The target was a PRC-barrel domain protein from Archaea: MLVEMTQLVDRDVYTQEGRLLGRVTNVVLDVEGARIDGLYIAEPNALLVEESRSINVPFRWVSAVSDVILLKYFPRRITVKKASAAAKSSETPAAGGHAAQRAA

The starting binder was a nanobody: DVQLVESGGGVVQPGGSLRLSCVASGYTDGSYVVGWYRQAPGKEREKVAHIDDFGGTDYADSAKGRFTISRDESKNTVYLQMNSLRPEDTAAYYCRADNELFNEYYWGQGTLVTVSS

Co-folded model of the target and the binder:
Amino acid sequence: MLVEMTQLVDRDVYTQEGRLLGRVTNVVLDVEGARIDGLYIAEPNALLVEESRSINVPFRWVSAVSDVILLKYFPRRITVKKASAAAKSSETPAAGGHAAQRAA
Amino acid sequence: DVQLVESGGGVVQPGGSLRLSCVASGYTDGSYVVGWYRQAPGKEREKVAHIDDFGGTDYADSAKGRFTISRDESKNTVYLQMNSLRPEDTAAYYCRADNELFNEYYWGQGTLVTVSS
């Protein structure tokens, strides 16, 4: 699939069920692999992603790129307040370097 | 907190088989890729196999044809079936879970596999 970068940034992204997920804020590249890694959405639809927490949608989930971006998959589980919320609060650790990742 | 507990390691003769288990708890919403990595003494940790929420799998060349990764959704468990084991498969095997949407990942503590005659 050949796409221009302007066909990605600021495009609306829809789930496989036709629901608006959000707008692409930025494109994450895998420079060593010469490929798009994912689509960064800073403020996704709060009905799909609790508190509109920023997400990186893996590019392999993209089904089509046209006037909008259509996903072939997006998970439907949205959890509030159980023990699981604590795991996400450690938040935004950089990709990579996880073995060296320490609280300090 | 996501916690991963590996089990099923042990000592086996060349040509033998083992099944490793990785039991997860504390998963949050999202999509997780779960994988097995291994590290032999004096070597870098390397990917062995992983499986995503769609059932899509990927294997390192050293594992293809001999190892099978699978999951049991009802038990939050990912398995690595290792057949035709060789001495060079001797390593500590680690489970890792990656939340793809939030770029968060977690390691288990590992289980030791020794293949010797």

Residues are numbered sequentially along each chain, not by an antibody scheme. All structures and binding outcomes described here came from computational prediction, and none was measured.

The starting site combined a hydrophobic patch, including target Ile55, Val57, Trp61, Tyr73 and Phe74, with the positive charges of target Arg53 and Arg60. Binder Phe54 in CDR2 and Leu101 and Phe102 in CDR3 covered the patch. Binder Asp52 and Glu100 formed salt bridges with target Arg60, and binder Glu104 with target Arg53. Each mutant was made from the best design so far, called the parent, and compared with it.

The first mutant was Glu100Trp, at the CDR3 glutamate that lay against target Pro58 and paired with Arg60. Predicted affinity decreased relative to the parent. No reliable pose emerged, but tryptophan cannot form a salt bridge, so losing the charge was a likely cause, perhaps along with the added bulk.

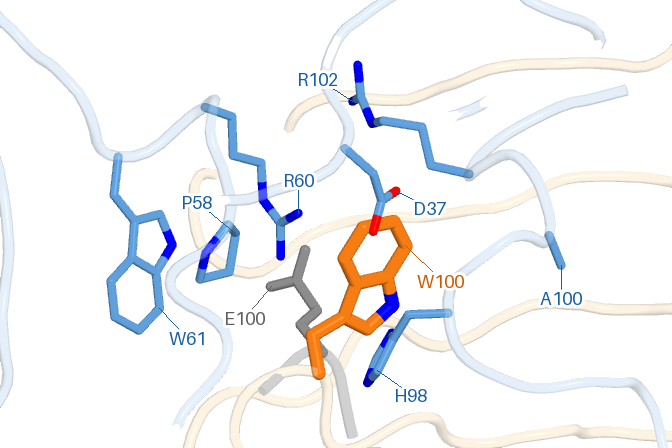
Glu100Trp is shown with the old side chain in gray, the new one in orange, and target residues including Pro58, Arg60 and Trp61 in blue. Only one of the repeated predictions is pictured each time, with dashes for its possible hydrogen bonds; only those that persist from model to model count as bonds in the text.

Tyr105Arg replaced a CDR3 tyrosine that only grazed target Gln101. With this edit introduced, computed affinity held about steady, and the parent was retained. The pose shifted and the arginine found no lasting partner, suggesting that neither side chain contributed much.

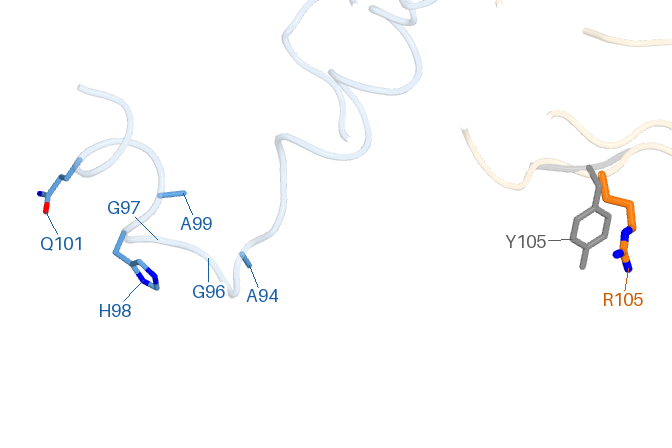
Tyr105Arg is shown with target His98, Ala99 and Gln101.

Thr28Ile/Asp29Glu/Phe102Gly altered CDR1 and CDR3. Binder Thr28 had no stable contact, Asp29 rested on target Ile78 and Thr79 and hydrogen-bonded to the latter, and binder Phe102 lay against target Arg53 and Ile55. The mutant showed a loss in predicted affinity and could not be placed with confidence. Removing the phenyl ring was a plausible cause, though the edits were not separated.

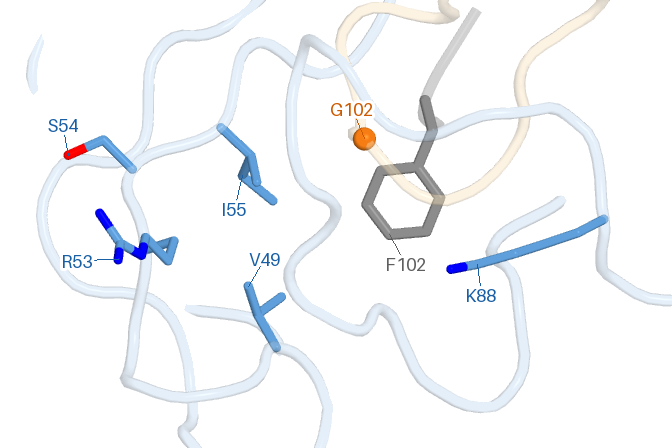
Phe102Gly is shown with target Arg53, Ser54 and Ile55.

Arg96Leu changed a CDR3 residue that hydrogen-bonded to target His98. Here the edit kept modelled binding roughly level, and it was not carried forward. The binder shifted and the leucine made no consistent contact, so the hydrogen bond was probably worth little.

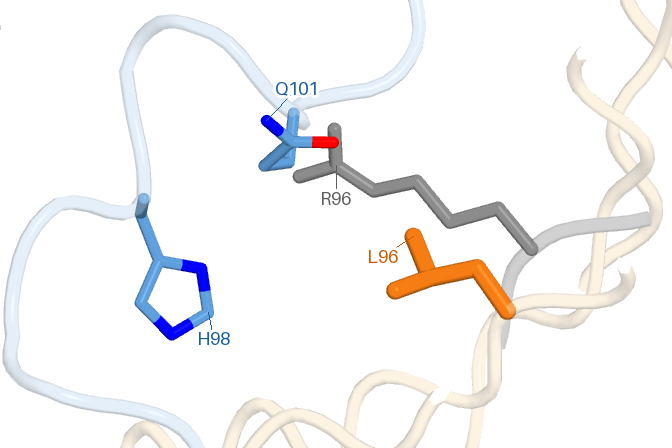
Arg96Leu is shown with target His98 and Gln101.

Tyr105His returned to the tyrosine that brushed target Gln101. This mutant was predicted to engage the target about as tightly as the parent, which stayed in place. In an altered pose, the histidine skimmed target Ser89 and Thr92, and binder Tyr106 gained a hydrogen bond to target Lys81. These contacts apparently brought no net benefit.

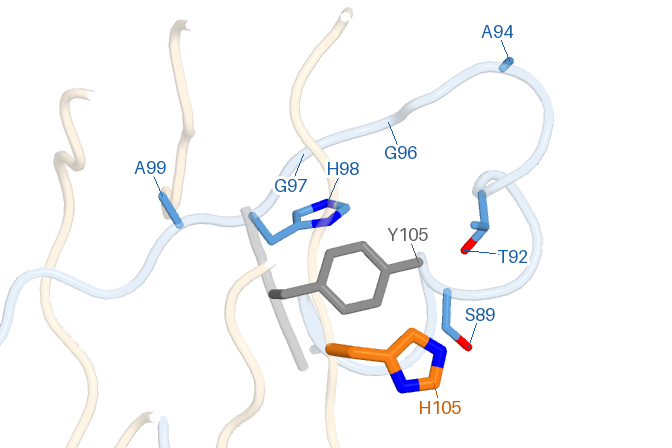
Tyr105His is shown with target Ser89, Thr92 and His98.

Tyr106Glu replaced the next CDR3 residue, which had no steady contact in the parent. Predicted binding went up, and this mutant became the parent. The glutamate had no stable partner either, but the pose moved and binder Phe54 gained packing against target Lys72. Contacts at position 106 did not explain the gain, which may have been indirect.

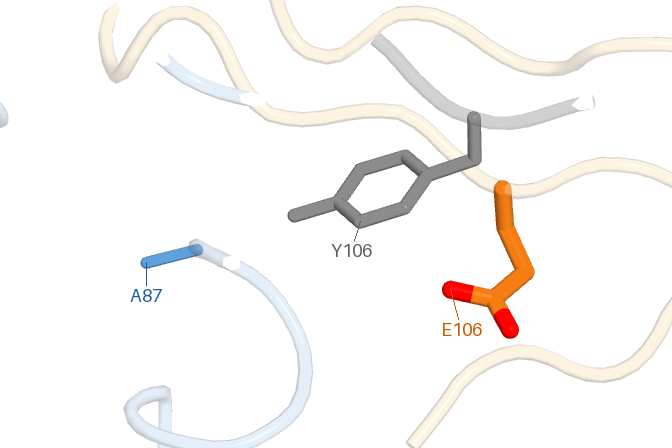
Tyr106Glu is shown with target Ala87.

Tyr27Phe/Asp53Ser/Phe54Tyr spanned CDR1 and CDR2. Binder Tyr27 had no lasting contact, Asp53 lightly touched target Arg60 and Trp61, and binder Phe54 sat against target Trp61, Lys72 and Tyr73. Computed affinity decreased sharply relative to the parent, and no dependable pose was found. A hydroxyl added to the packed ring at position 54 may have fitted poorly, but no single edit could be blamed.

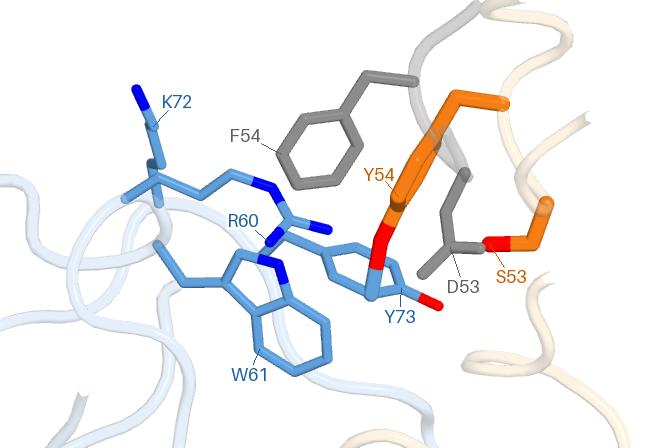
Phe54Tyr and Asp53Ser are shown with target Arg60, Trp61, Lys72 and Tyr73.

Leu101Gly removed a CDR3 side chain nestled among target Ile55, Val57, Trp61, Phe74 and Ile78, at a residue whose backbone hydrogen-bonded to that of target Asn56. With glycine introduced, predicted affinity fell steeply. The pose became uncertain. Glycine probably left the hydrophobic patch uncovered and loosened the backbone that paired with the target strand.

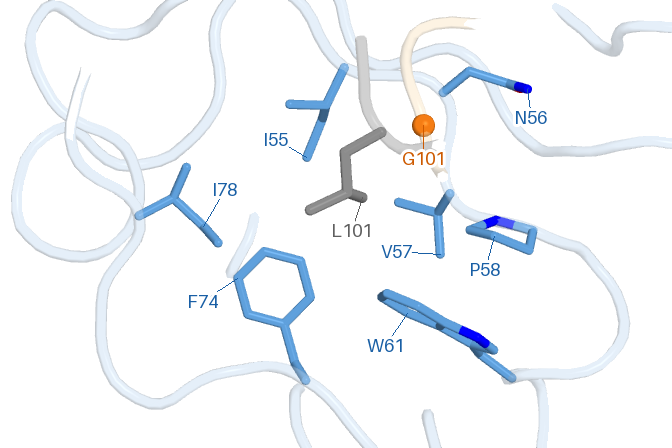
Leu101Gly, laid onto the earlier design's pose, is shown with target Ile55, Asn56, Val57, Trp61, Phe74 and Ile78.

Phe102His changed the neighbouring CDR3 ring, which in this parent contacted target Arg53, Ile55 and Ile78. After the edit, the binder showed a large loss in modelled affinity and had no trustworthy pose. Histidine is smaller and more polar than phenylalanine, and likely a poor partner for the isoleucines. A need for hydrophobic bulk here would also fit the earlier mutant containing Phe102Gly.

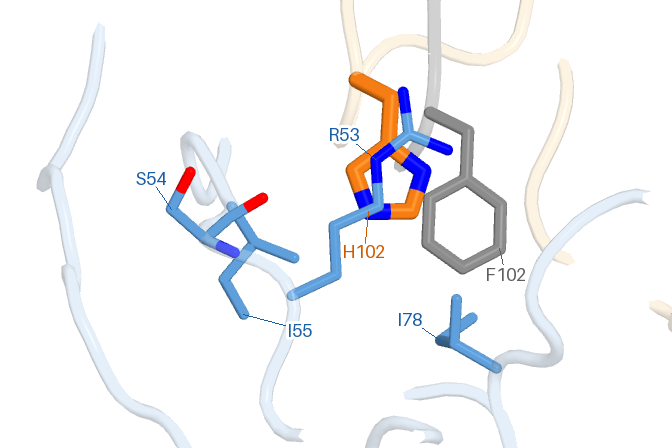
Phe102His is shown with target Arg53, Ser54, Ile55 and Ile78.

Asp53Gly removed the CDR2 aspartate that made glancing contact with target Arg60 and Trp61. Here the edit left predicted binding about the same, and the parent was kept. The pose shifted and glycine made no steady contact, implying that the aspartate had been doing little.

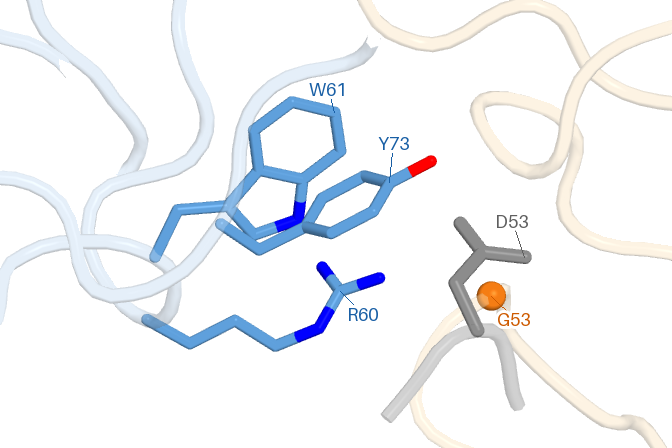
Asp53Gly is shown with target Arg60, Trp61 and Tyr73.

Phe54Gly took away the CDR2 ring that rested on target Trp61, Lys72 and Tyr73. This mutant was predicted to engage the target less tightly than the parent. Glycine had no stable contact, and as the binder moved, its Leu101 lost touch with target Val57. The ring may therefore have helped to seat CDR3 as well as supplying its own packing.

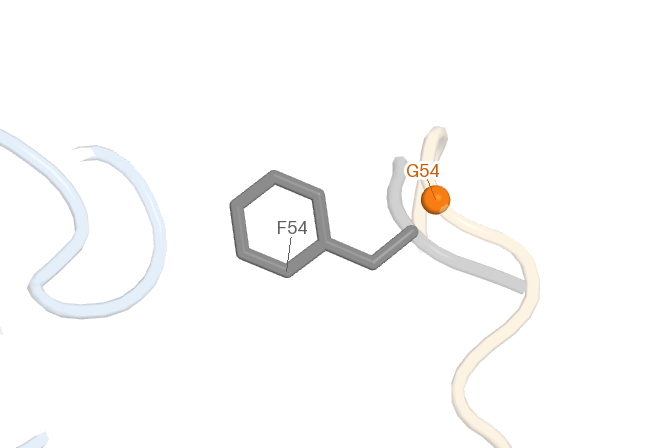
Phe54Gly is shown with the old binder laid onto the new pose and no target residue near enough to draw.

Asp53Glu lengthened the CDR2 acid at the fringe of target Arg60 and Trp61 by one methylene. Computed binding went up, and the mutant became the parent, with Tyr106Glu retained. In a shifted pose, the glutamate formed a salt bridge with target Arg60 and both hydrogen-bonded to and packed against Trp61. The extra reach probably allowed interactions that aspartate was too short to make, consistent with glycine having cost nothing evident.

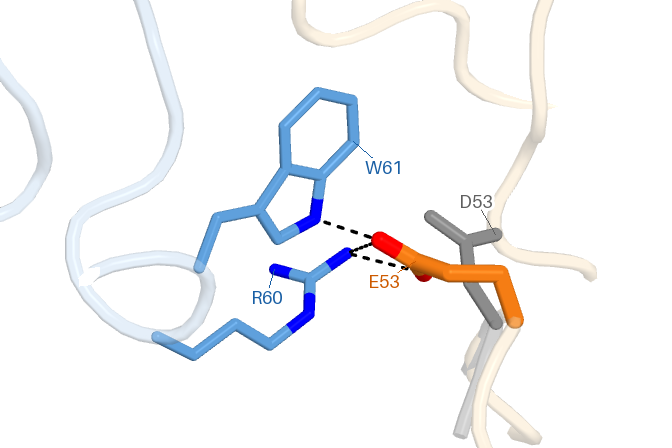
Asp53Glu is shown with target Arg60 and Trp61, the old binder laid onto the new pose.

Phe54Lys replaced the CDR2 ring, by then in contact with target Arg60, Trp61, Lys72 and Tyr73. Predicted affinity decreased relative to the parent. The binder moved and the lysine kept only target Tyr73, against which binder Glu53 also came to rest. As with glycine, losing the broad aromatic surface was the likely cost, and a positive charge near target Arg60 and Lys72 may have added to it.

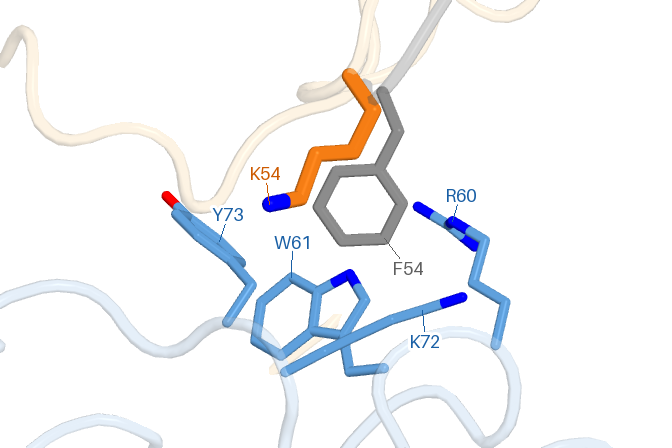
Phe54Lys is shown with target Arg60, Trp61, Lys72 and Tyr73.

Gly30Ser/Ser31Val/Glu106Tyr combined two CDR1 edits with a return to the original CDR3 tyrosine. Binder Gly30 and Glu106 had no steady contacts, while Ser31 grazed target Trp61, Tyr73 and Pro75. With these edits introduced, modelled affinity held about steady, and the parent remained. In the new pose, binder Val31 packed against those same residues, Ser30 brushed target Tyr73, and binder Tyr106 lay on target Ala83. Better CDR1 packing may have offset the reversal of Tyr106Glu, but the effects were not isolated.

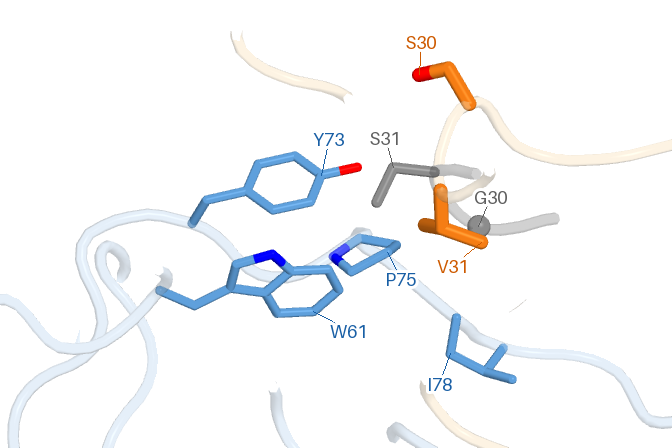
Ser31Val and Gly30Ser are shown with target Trp61, Tyr73, Pro75 and Ile78, the old binder laid onto the new pose.

Gly30Ser/Val33Leu/Asn103Phe again edited CDR1 and CDR3. Binder Gly30 had no stable partner, Val33 just reached target Arg60, and binder Asn103 skimmed target Asn56 and Arg102. The mutant showed a gain in predicted affinity and became the parent. Binder Ser30 still lacked a partner and Leu33 only grazed target Arg60, whereas binder Phe103 settled against target Val28, Tyr40 and Asn56. The pose shifted, and binder Glu100 gained a backbone hydrogen bond to target Asn56. The new aromatic packing was a plausible explanation, although the gain could be assigned only to the edits together.

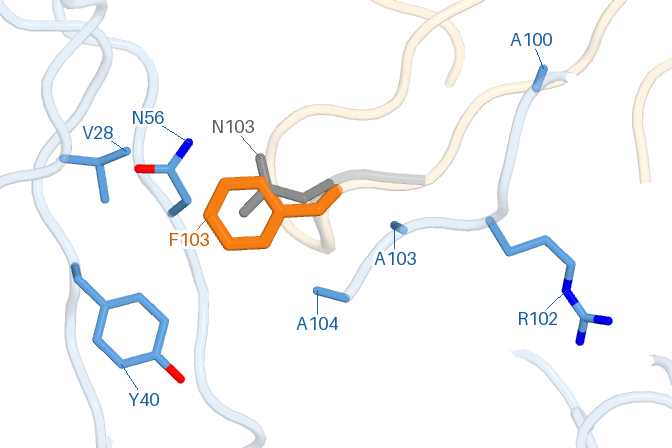
Asn103Phe is shown with target Val28, Tyr40, Asn56 and Arg102.

Glu100Phe replaced the CDR3 glutamate that paired with target Arg60, lay on Pro58 and made the backbone hydrogen bond to Asn56. Here the edit lowered predicted binding greatly. Despite a shift in pose, the phenylalanine kept the backbone bond and packed against target Pro58 and Arg60, but the salt bridge was gone. Together with Glu100Trp, this suggested that an aromatic ring could not stand in for the negative charge.

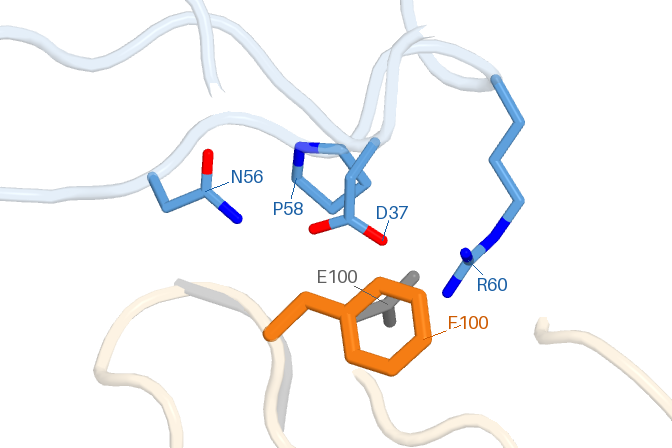
Glu100Phe is shown with target Asp37, Asn56, Pro58 and Arg60.

The best design carried Gly30Ser/Val33Leu/Asp53Glu/Asn103Phe/Tyr106Glu. It was predicted to bind far better than the starting nanobody, with a confidently modelled interface.

Its sequence was: DVQLVESGGGVVQPGGSLRLSCVASGYTDSSYLVGWYRQAPGKEREKVAHIDEFGGTDYADSAKGRFTISRDESKNTVYLQMNSLRPEDTAAYYCRADNELFFEYEWGQGTLVTVSS

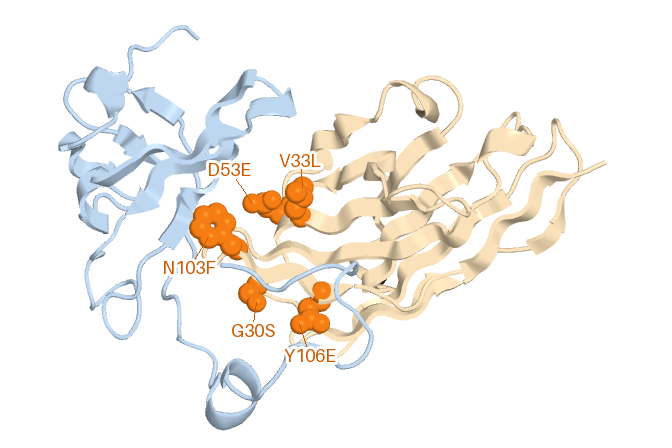
The whole final complex is shown with the target in pale blue, the binder in pale orange, and side chains that differ from the start as orange spheres.

Overall, the predictions favored a hydrophobic centre with acids placed to meet the target's arginines. The centre needed binder Leu101 against target Ile55, Trp61 and Ile78, with its backbone paired to Asn56, binder Phe102 against target Arg53 and the isoleucines, and binder Phe54 against target Arg60, Trp61, Lys72 and Tyr73. Binder Phe103 extended the packing to target Val28 and Tyr40, though it was tested only alongside other edits. Glutamates were preferred at binder positions 53 and 100, both reaching target Arg60, while binder Glu104, never edited, kept its salt bridge with target Arg53. Glutamate was also favored at binder position 106 without a clear structural reason, and the edits tried at 96 and 105 made little difference. The predictions argued against stripping the side chain from binder position 101, putting small or polar residues at 54 or 102, and trading the charge at 100 for aromatic bulk.